The binder covers a patch of a DUF6916 domain-containing protein from Pseudomonadaceae where strands meet loops. The strands present valine and leucine among polar and charged neighbours, and the loops add methionine, glutamine, proline, arginine, threonine and histidine. The binder is an antibody Fv with a heavy and a light chain. Every structure and binding effect described here is computed, not measured.

Target sequence: MLNLISAEHFLQLQGQVCEFAADTGETLLLRVDSVNLKPNARMPSASAETRVPFSVGLTAMQPTRFMDGSCTVELPQLGRVSQLMVLREAALDRDPTQHYFQILFN

Starting design: VH: QVQLVESGAEVKKPGSSVKVSCKASGGSLRLHFVSWVRQAPGRGLEWMGRFFPQLGKANYAQNFPGRVTITADKSTSTVYMELRSLTSDDTAVYYCARTEYADSFGVWGQGTMVTVSS VL: AIRMTQSPSTLSASVGDRVTITCRASQTDDSFIAWYQQKPGKAPKLLIYDATNLLSGVPSRFSGSGSGTEFTLTISSLQPDDFATYYCQQFDSSGIWTFGQGTRLEIK

Predicted starting complex, target first:
């Protein structure tokens, strides 16, 4: 299932809030803000059929102490997808009042 | 720059219902929690419930069992709060508020006075 | 249900004084605390979010502190414009918001 996920599945959701169900029982309301392709991160042995690496940037719509964990979300065409590792990240130069997360796909 | 404008004051009889509107200008309510908070004359603030327009999801305070419904219009520019089975204890100013910061209400409506009297 | 208890209920002070308002939660698993100022006939105005973060445009004489179950709002040098009622507020991760009962600050 996870190997079937591409950047296009998240690009269709850009600007929308999705429900991420954490395995701990917490529901995270996260807006899909960015999808960043990372073609230079491909392994040297990767075939042309290997997914282009990418990251998904997410912003929480309410406060949370969630740091990182496995989540389930509804994706277009794929339905419910489990075992997505959602990781908290620092605001850096962004609005410091918001809570930021990412998902990495190799 | 976002402003919330509420509907005008209302006088209601006990047993009736009231529906207060909250319209956003200079911004949107679609991707924000919108809450309703009331304040009886000379009293403190009381959170009533919240609504997230894009998802159509609500949470309500336990103090209003089955009496409050929060909705939004199709454009998601206006949120409504309906309070049913009114009593004189429901006389209060009703505020809408939009979440701007992770844990807090940064934008408030001007308040709507609802008076319940026979 | 979480209860938020503020103290004192009423506080009288002079311009230039340092004042402290305390808010206690009966129980909490998080520290998402906000502070609001409300003047008569007006909507509340946010001062501080997440216990310690001063909202842009709020005077630096306001500060927030605390963790766990006890939180404070401090005004380091009281000004005439600070006459108001102050509320603390907690967000519960289950989606519930709870206000303290308020502290009325009177200027002598």
């Amino acid at each position: 299932m996870l190997n079937l996920i591409s950047a296009e599945h998240f690009l269709q959701l850009q600007g929308q809030v999705c429900e991420f169900a954490a395995d701990t029982g917490e529901t995270l309301l996260l807006r899909v803000d960015s999808v960043n392709l990372k073609p230079n991160a491909r392994m040297p042995s990767a075939s042309a059929e290997t997914r282009v690496p990418f990251s998904v940037g997410l912003t929480a719509m309410q406060p949370t102490r969630f740091m990182d964990g496995s989540c389930t979300v509804e994706l277009p065409q794929l339905g419910r997808v489990s075992q997505l590792m959602v990781l908290r990240e620092a605001a850096l130069d962004r609005d410091p009042t918001q809570h930021y997360f990412q998902i990495l796909f190799n | 720059q976002v402003q919330l404008v509420e509907s005008g004051a209302e006088v209601k009889k006990p047993g009736s219902s009231v529906k207060v509107s909250c319209k956003a200008s200079g911004g949107s309510l679609r991707l924000h929690f919108v809450s309703w908070v009331r304040q009886a004359p000379g009293r403190g603030l009381e959170w009533m419930g919240r609504f997230f327009p894009q998802l159509g999801k609500a949470n309500y305070a336990q103090n209003f069992p089955g009496r409050v419904t929060i909705t939004a219009d199709k454009s998601t520019s206006t949120v409504y709060m309906e309070l049913r089975s009114l009593t004189s204890d429901d006389t209060a100013v009703y505020y809408c508020a939009r979440t701007e910061y992770a844990d807090s209400f940064g934008v408030w409506g001007q308040g709507t006075m609802v008076t319940v009297s026979s | 249900a979480i209860r938020m208890t503020q103290s004192p209920s009423t506080l009288s002070a002079s311009v230039g004084d340092r004042v402290t308002i305390t808010c206690r939660a009966s129980q909490t698993d998080d520290s998402f605390i906000a502070w609001y100022q409300q003047k008569p006939g007006k909507a509340p105005k946010l001062l501080i979010y997440d216990a310690t973060n001063l909202l842009s445009g709020v005077p630096s004489r306001f500060s927030g502190s605390g963790s766990g179950t006890e939180f404070t709002l401090t005004i380091s040098s009281l000004q005439p414009d600070d006459f108001a009622t102050y509320y603390c507020q907690q967000f519960d991760s289950s989606g519930i918001w709870t206000f303290g009962q308020g502290t009325r600050l009177e200027i002598k």

Numbering runs sequentially along each chain rather than following an antibody scheme. Binder residues are marked heavy or light. Each mutant is made from, and compared with, the reference, meaning the best design so far.

## Mutant 1

Binding-wise, the heavy Arg50Ile + Phe52Thr + Glu100Asp mutant is predicted to be severely impaired. In the reference's CDR-H2, heavy Arg50 hydrogen-bonds to target Gln62, and heavy Phe52 rests on target Val17 and Met61. Heavy Glu100 in CDR-H3 only grazes target Gln98. The mutant cannot be placed reliably, but isoleucine has no side-chain hydrogen-bond donor and threonine covers less nonpolar surface than a ring, so either could contribute.

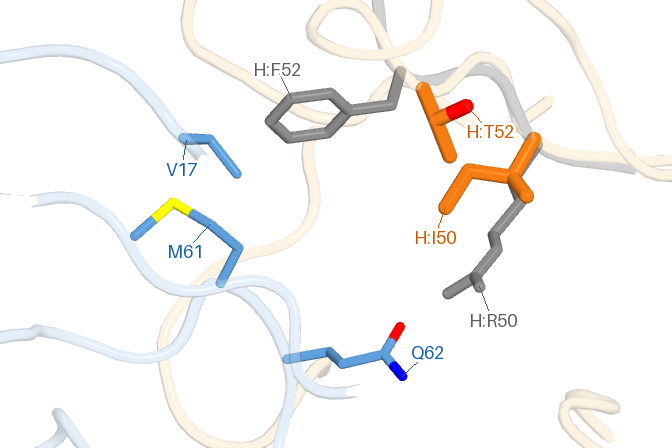
Heavy Phe52Thr + Arg50Ile is overlaid on the reference pose, with old side chains gray, new ones orange and target Val17, Met61 and Gln62 blue. Dashes in these pictures mark polar contacts in a single prediction; the description keeps to bonds found in a majority of the models.

## Mutant 2

Here heavy Phe52Leu + light Asp30Ser + light Phe32His sharply lowers predicted binding. In the reference's CDR-L1, light Phe32 lies against target Pro63, Thr64, Arg65 and His99, while light Asp30 brushes target Arg65. No trustworthy pose emerges for the mutant. Replacing a contacting phenyl ring on each chain, one with a smaller side chain and one with a more polar ring, plausibly loosens both patches.

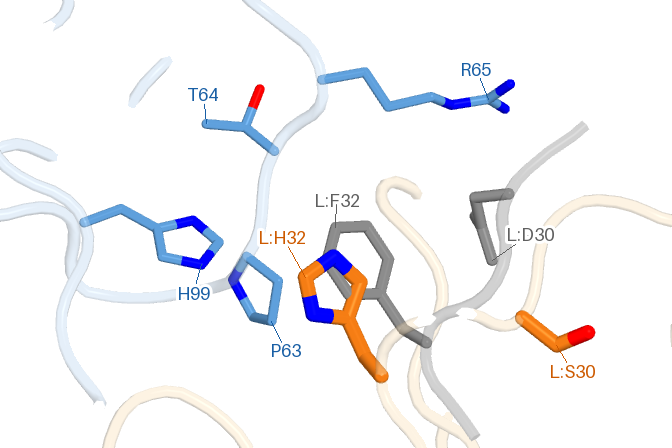
Light Phe32His + Asp30Ser is shown with target Pro63, Thr64, Arg65 and His99.

## Mutant 3

In the light Asp30Tyr + Phe32Met mutant, the modelled interaction with the target is greatly weakened. A negative charge near target Arg65 disappears, and a flexible side chain replaces the flat ring on the target's Pro63 loop. Aromatic faces often pair well with proline, which may matter here, though the new contacts are too uncertain to read.

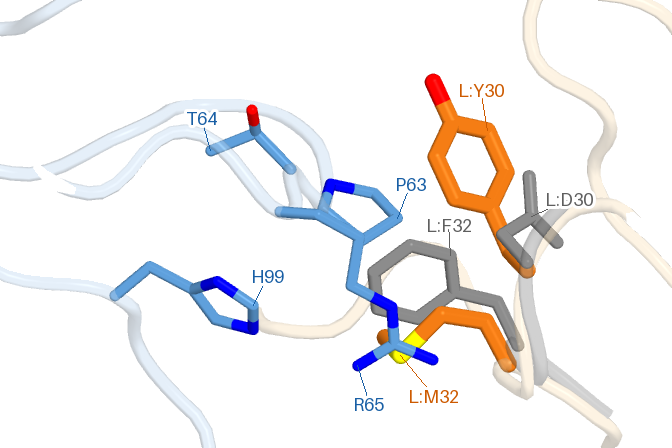
Light Asp30Tyr + Phe32Met is overlaid on the reference pose beside target Pro63, Thr64, Arg65 and His99.

## Mutant 4

The effect of heavy Phe52Tyr + light Asp30Ala + light Ser31Thr on predicted binding is strongly detrimental. Both light residues only skim target Arg65 in the reference, whereas heavy Phe52 sits against target Val17 and Met61. An added hydroxyl may be unwelcome on that nonpolar surface, but there is no dependable pose to check, and the light changes could share the blame.

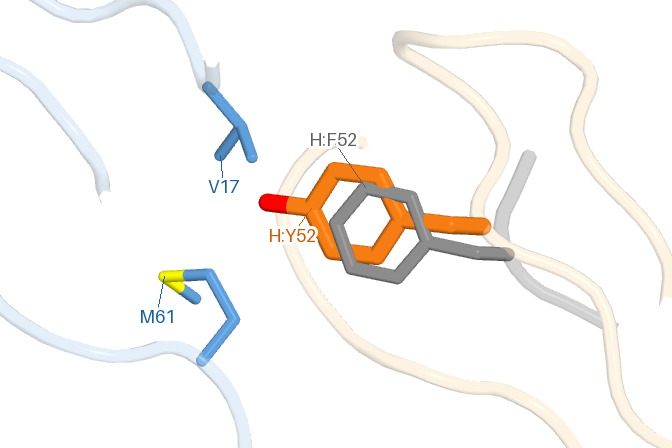
Heavy Phe52Tyr is shown with target Val17 and Met61.

## Mutant 5

Heavy Asp103Gly + light Phe32Tyr on the binder sends predicted binding far below the reference. Heavy Asp103 in CDR-H3 leans on target Pro63, which glycine hardly reaches. Light Tyr32 keeps target Pro63 and His99 but gives up Thr64 and Arg65. Elsewhere, heavy Leu55 gains target Val17 and heavy Tyr101 loses target Thr97. Thinner coverage of the target's loops probably outweighs the gain on the strand.

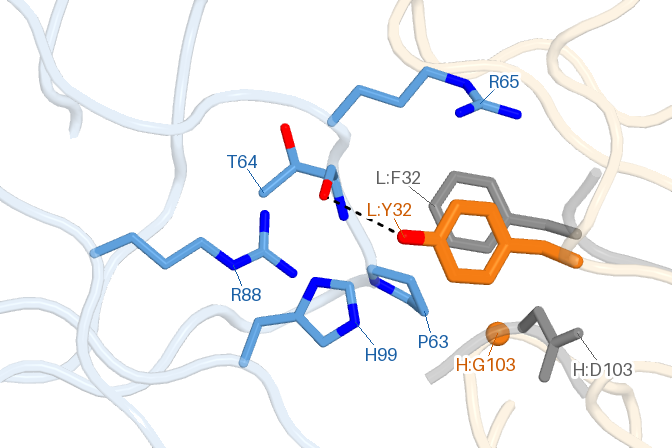
Light Phe32Tyr + heavy Asp103Gly is shown with target Pro63, Thr64, Arg65, Arg88 and His99.

## Mutant 6

Binding-wise, the light Asp30Glu + Phe32Ser + Asp50Gly mutant is predicted to be impaired. The longer light Glu30 now settles against target Arg65, but light Ser32 keeps none of the ring's contacts. In CDR-L2, light Gly50 loses the aspartate's faint touch on that arginine, and heavy Tyr101 again leaves target Thr97. The glutamate's extra reach apparently cannot make up for the lost packing.

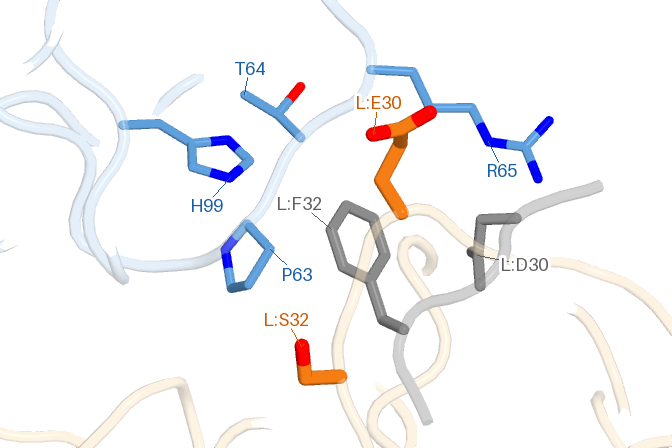
Light Phe32Ser + Asp30Glu is shown with target Pro63, Thr64, Arg65 and His99.

## Mutant 7

Here light Ser31Leu + Ser93Ala keeps predicted binding roughly steady. Light position 31 goes from grazing target Arg65 to making a backbone hydrogen bond with it, while light position 93 in CDR-L3 loses a marginal contact with target Gln62. These shifts may be minor or may cancel. Neither change is kept, so the starting design remains the reference.

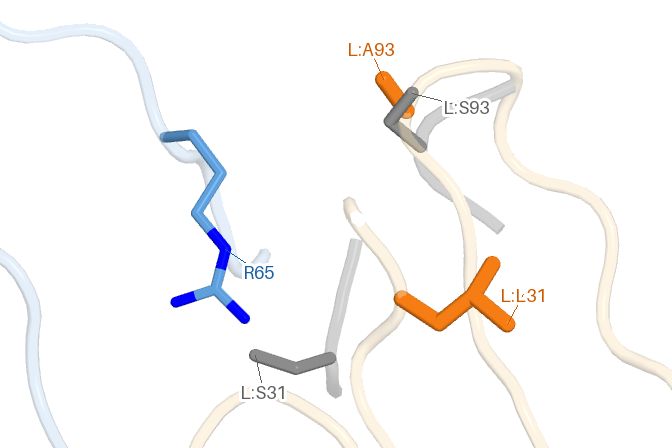
Light Ser31Leu + Ser93Ala is shown with target Arg65.

## Mutant 8

In the heavy Leu31Ser + heavy Arg50His + light Phe32Ser mutant, the computed interaction is much weaker. In the reference, heavy Leu31 of CDR-H1 loosely borders target Gly15, Val17, Arg31 and Met61. The mutant's placement is unreliable. Histidine may be too short to replace arginine's bond to target Gln62, and both serines remove nonpolar surface.

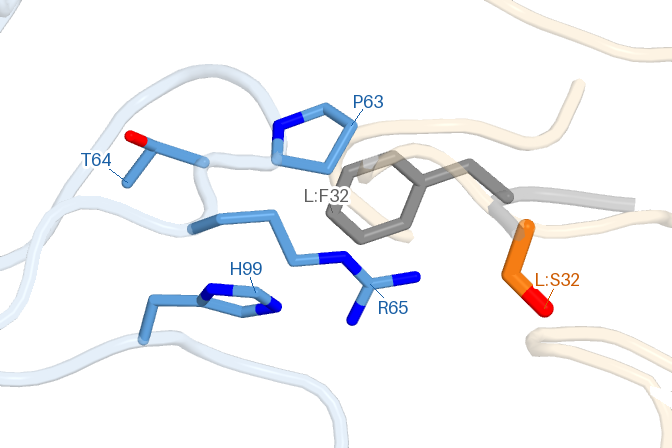
Light Phe32Ser is overlaid on the reference pose beside target Pro63, Thr64, Arg65 and His99.

## Mutant 9

The effect of heavy Leu31Ile + Thr99Asp on predicted binding is favorable. Heavy Ile31 nestles against target Val17, which leucine only skimmed, and heavy Asp99 in CDR-H3 just reaches target Met61, where threonine had no lasting contact. Light Asp30 also closes onto target Arg65, while heavy Phe33 loses target Met61. Isoleucine branches nearer the backbone and may fit the valine better, although the two changes are not tested apart. Both enter the new reference.

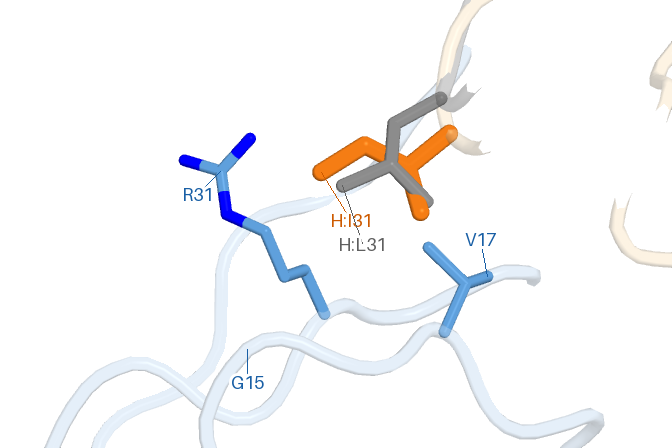
Heavy Leu31Ile is shown with target Gly15, Val17 and Arg31.

## Mutant 10

Heavy Ile31Val + heavy Phe52Tyr + light Asp50Tyr on the binder takes predicted binding steeply down from the reference. Both heavy changes alter side chains resting on target Val17. Light Asp50 forms a salt bridge with target Arg65 in this reference, which neutral tyrosine cannot make. No convincing pose results. Heavy Phe52Tyr again accompanies a large drop, suggesting a poor fit without proving it.

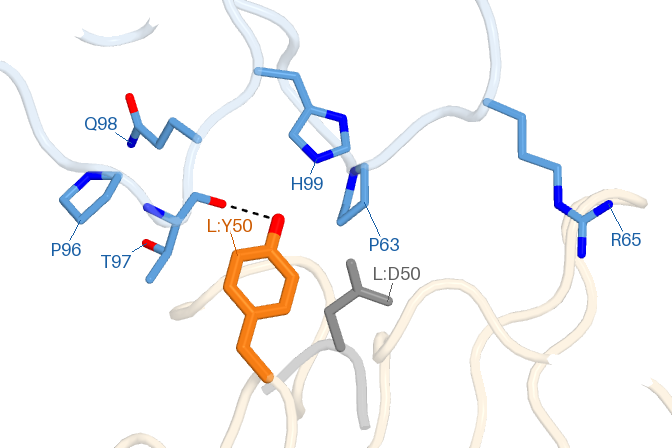
Light Asp50Tyr is shown with target Pro63, Arg65 and Pro96 through His99.

## Mutant 11

Binding-wise, the heavy Phe52Trp + light Phe91Leu mutant is expected to be badly impaired. In the reference, light Phe91 of CDR-L3 covers target Gln62 and Pro63. Leucine may underfill that spot, while tryptophan may crowd target Val17 and Met61. Both ideas remain conjecture because the mutant's position on the target is unresolved.

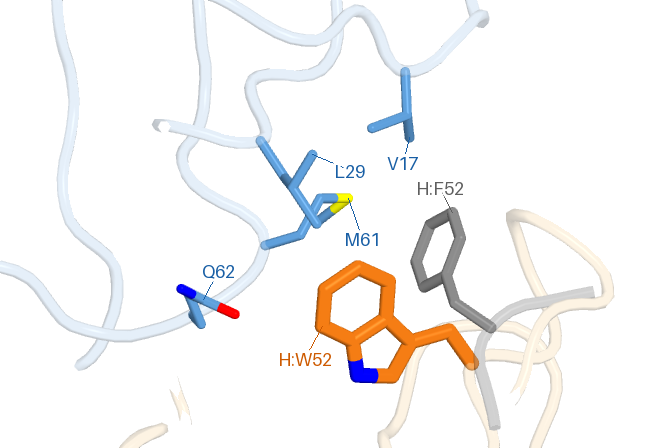
Heavy Phe52Trp is shown with target Val17, Leu29, Met61 and Gln62.

## Mutant 12

Here heavy Phe33His + heavy Gln54Ala + light Asp50Thr greatly lowers modelled binding. In the reference, heavy Phe33 of CDR-H1 contacts target Leu29 and Gln62, and heavy Gln54 of CDR-H2 lies on target Val17 and hydrogen-bonds to its backbone. The mutant has no credible pose, but its chemistry puts nonpolar packing, that hydrogen bond and the salt bridge to target Arg65 at risk together.

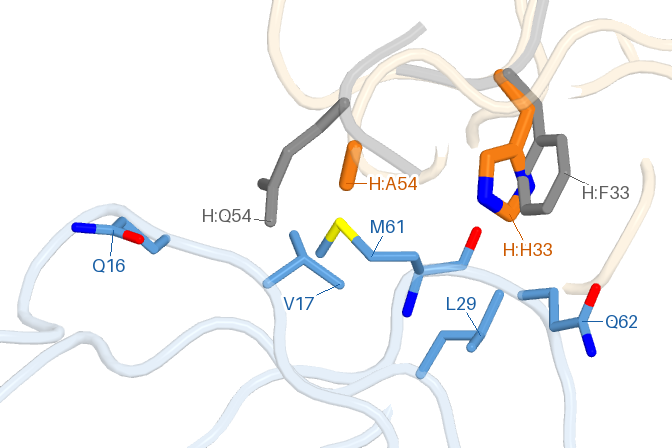
Heavy Phe33His + Gln54Ala is overlaid on the reference pose beside target Gln16, Val17, Leu29, Met61 and Gln62.

## Mutant 13

In the heavy Arg50Pro + light Tyr49Gln mutant, the predicted interaction is drastically weakened. Proline cannot supply arginine's hydrogen bond to target Gln62 and may distort the binder's backbone. Light Tyr49, a framework residue, rests on target Thr97 in the reference, and glutamine lacks its broad face. The modelled complex is too uncertain to show what replaces these contacts.

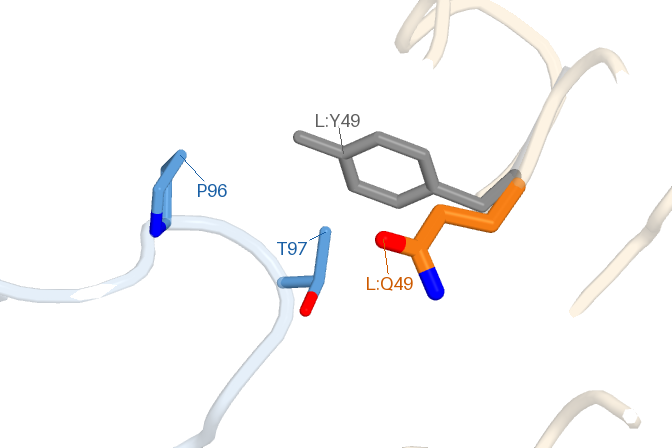
Light Tyr49Gln is overlaid on the reference pose beside target Pro96 and Thr97.

## Mutant 14

The effect of heavy Ala102Trp + Asp103Gly on computed binding is favorable. In CDR-H3, heavy Ala102 contacts target Gln98 in the reference, whereas the tryptophan lies on target Thr97. Glycine again retains little contact with target Pro63. Heavy Tyr101 trades target Thr97 for Met61, heavy Arg30 gains a hydrogen bond to the backbone of target Gly15, and heavy Glu100 loses a backbone hydrogen bond with target Gln98.

Heavy Asp103Gly also appears in the unfavorable mutant 5, so its company seems to matter. Here its flexibility may help seat the large ring. Both changes are carried forward.

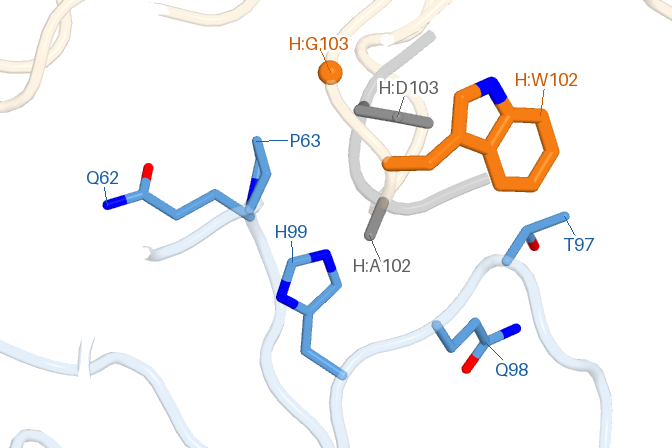
Heavy Ala102Trp + Asp103Gly is shown with target Gln62, Pro63, Thr97, Gln98 and His99.

## Mutant 15

Light Tyr49Phe + Thr52Ser + Trp97Tyr on the binder moves predicted binding up from the reference. Light Phe49 stays on target Thr97 without the hydroxyl, and light positions 52 and 97 make no persistent target contact before or after. Heavy Trp102 gains a hydrogen bond to target Thr97, while light Phe32 loses target His99 and light Asp50 loses its salt bridge to target Arg65. A better fit around the threonine is possible, but these mixed contacts do not fully explain the gain. All three changes join the reference.

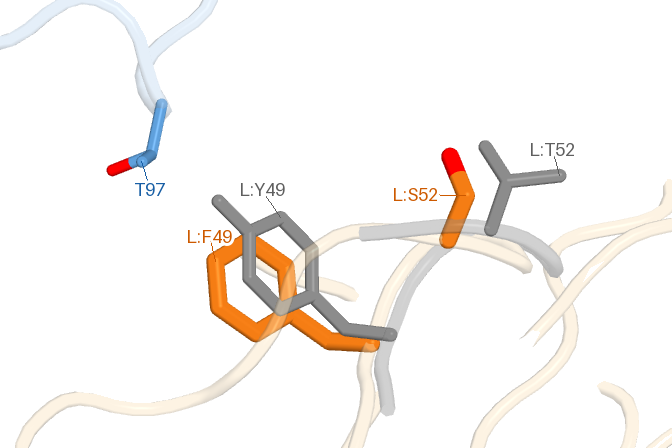
Light Tyr49Phe + Thr52Ser is shown with target Thr97.

## Mutant 16

Binding-wise, the heavy Gln54Ile + light Ser93Thr mutant is predicted to be strongly impaired. Isoleucine is nonpolar like target Val17, but it cannot reproduce glutamine's hydrogen bond to that residue's backbone. In this reference, light Ser93 has a backbone hydrogen bond with target Gln62, which threonine's extra methyl might disturb. Without a reliable pose, neither explanation is confirmed.

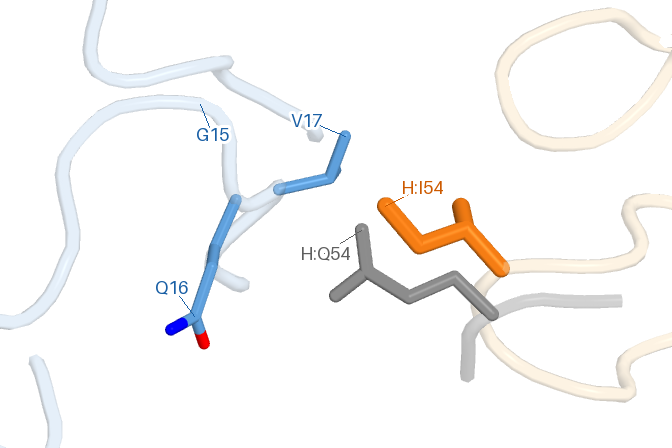
Heavy Gln54Ile is shown with target Gly15, Gln16 and Val17.

## Mutant 17

Here heavy Tyr101Leu + heavy Gly103Ser + light Phe91Leu lowers predicted binding by a wide margin. Heavy Leu101 keeps the tyrosine's contacts with target Met61 and Gln98, heavy Ser103 sits more closely on target Pro63, and heavy Phe33 regains target Gln62. However, light Leu91 loses target Pro63 and only grazes Gln62, and heavy Trp102 loses its hydrogen bond to target Thr97. These losses seem to dominate, consistent with the drop that accompanies light Phe91Leu in mutant 11.

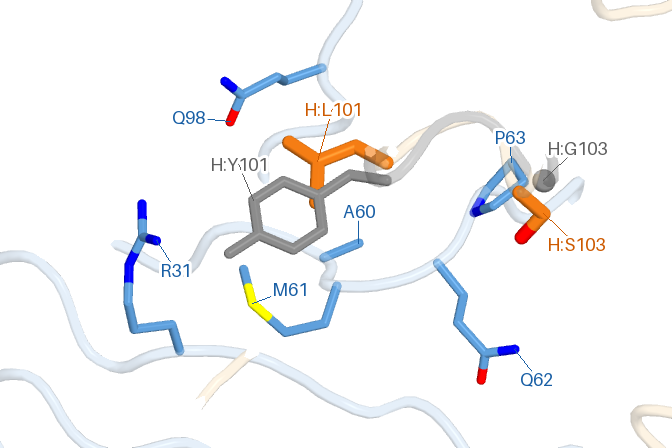
Heavy Tyr101Leu + Gly103Ser is shown with target Arg31, Ala60 through Pro63, and Gln98.

## The final design

The best design is mutant 15, predicted to bind far better than the start. It carries heavy Leu31Ile + Thr99Asp + Ala102Trp + Asp103Gly and light Tyr49Phe + Thr52Ser + Trp97Tyr.

Final sequence: VH: QVQLVESGAEVKKPGSSVKVSCKASGGSLRIHFVSWVRQAPGRGLEWMGRFFPQLGKANYAQNFPGRVTITADKSTSTVYMELRSLTSDDTAVYYCARDEYWGSFGVWGQGTMVTVSS VL: AIRMTQSPSTLSASVGDRVTITCRASQTDDSFIAWYQQKPGKAPKLLIFDASNLLSGVPSRFSGSGSGTEFTLTISSLQPDDFATYYCQQFDSSGIYTFGQGTRLEIK

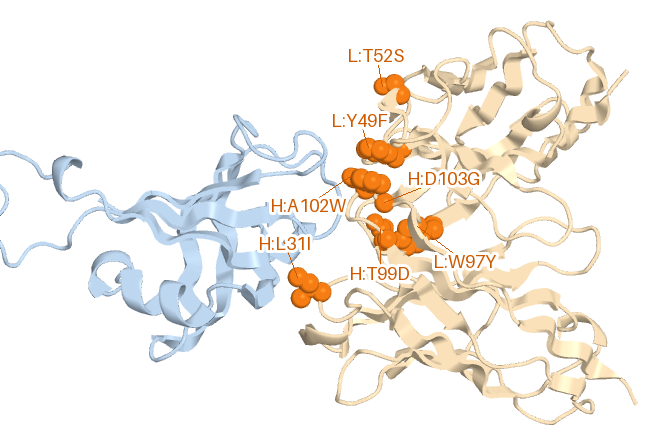
The whole final complex shows the target in pale blue, the binder in pale orange and the side chains that differ from the start as orange spheres.

## What this target wants

Over target Val17, Leu29 and Met61, the predictions favor closely fitted, largely nonpolar side chains: heavy Ile31, Phe33, Phe52, Leu55 and Tyr101. They also favor keeping polar partners with enough reach, namely heavy Arg50 for target Gln62 and heavy Gln54 for the backbone of target Val17. Heavy Lys57 pairs with target Glu19, though it is never varied.

On the target's loops, the predictions favor aromatic faces. Light Phe32 and Phe91 cover target Pro63, while heavy Trp102 and light Phe49 meet target Thr97, with glycine following the tryptophan. Light Ser31 and Ser93 add backbone hydrogen bonds with target Arg65 and Gln62, respectively. The salt bridge from light Asp50 appears dispensable.

The predictions argue against replacing heavy Arg50, Phe52 or Gln54, or light Phe32 or Phe91. Every mutant that does so fares worse, even those that put another aromatic at heavy 52 or light 32. Since the changes always come in groups, these are recurring patterns rather than isolated effects.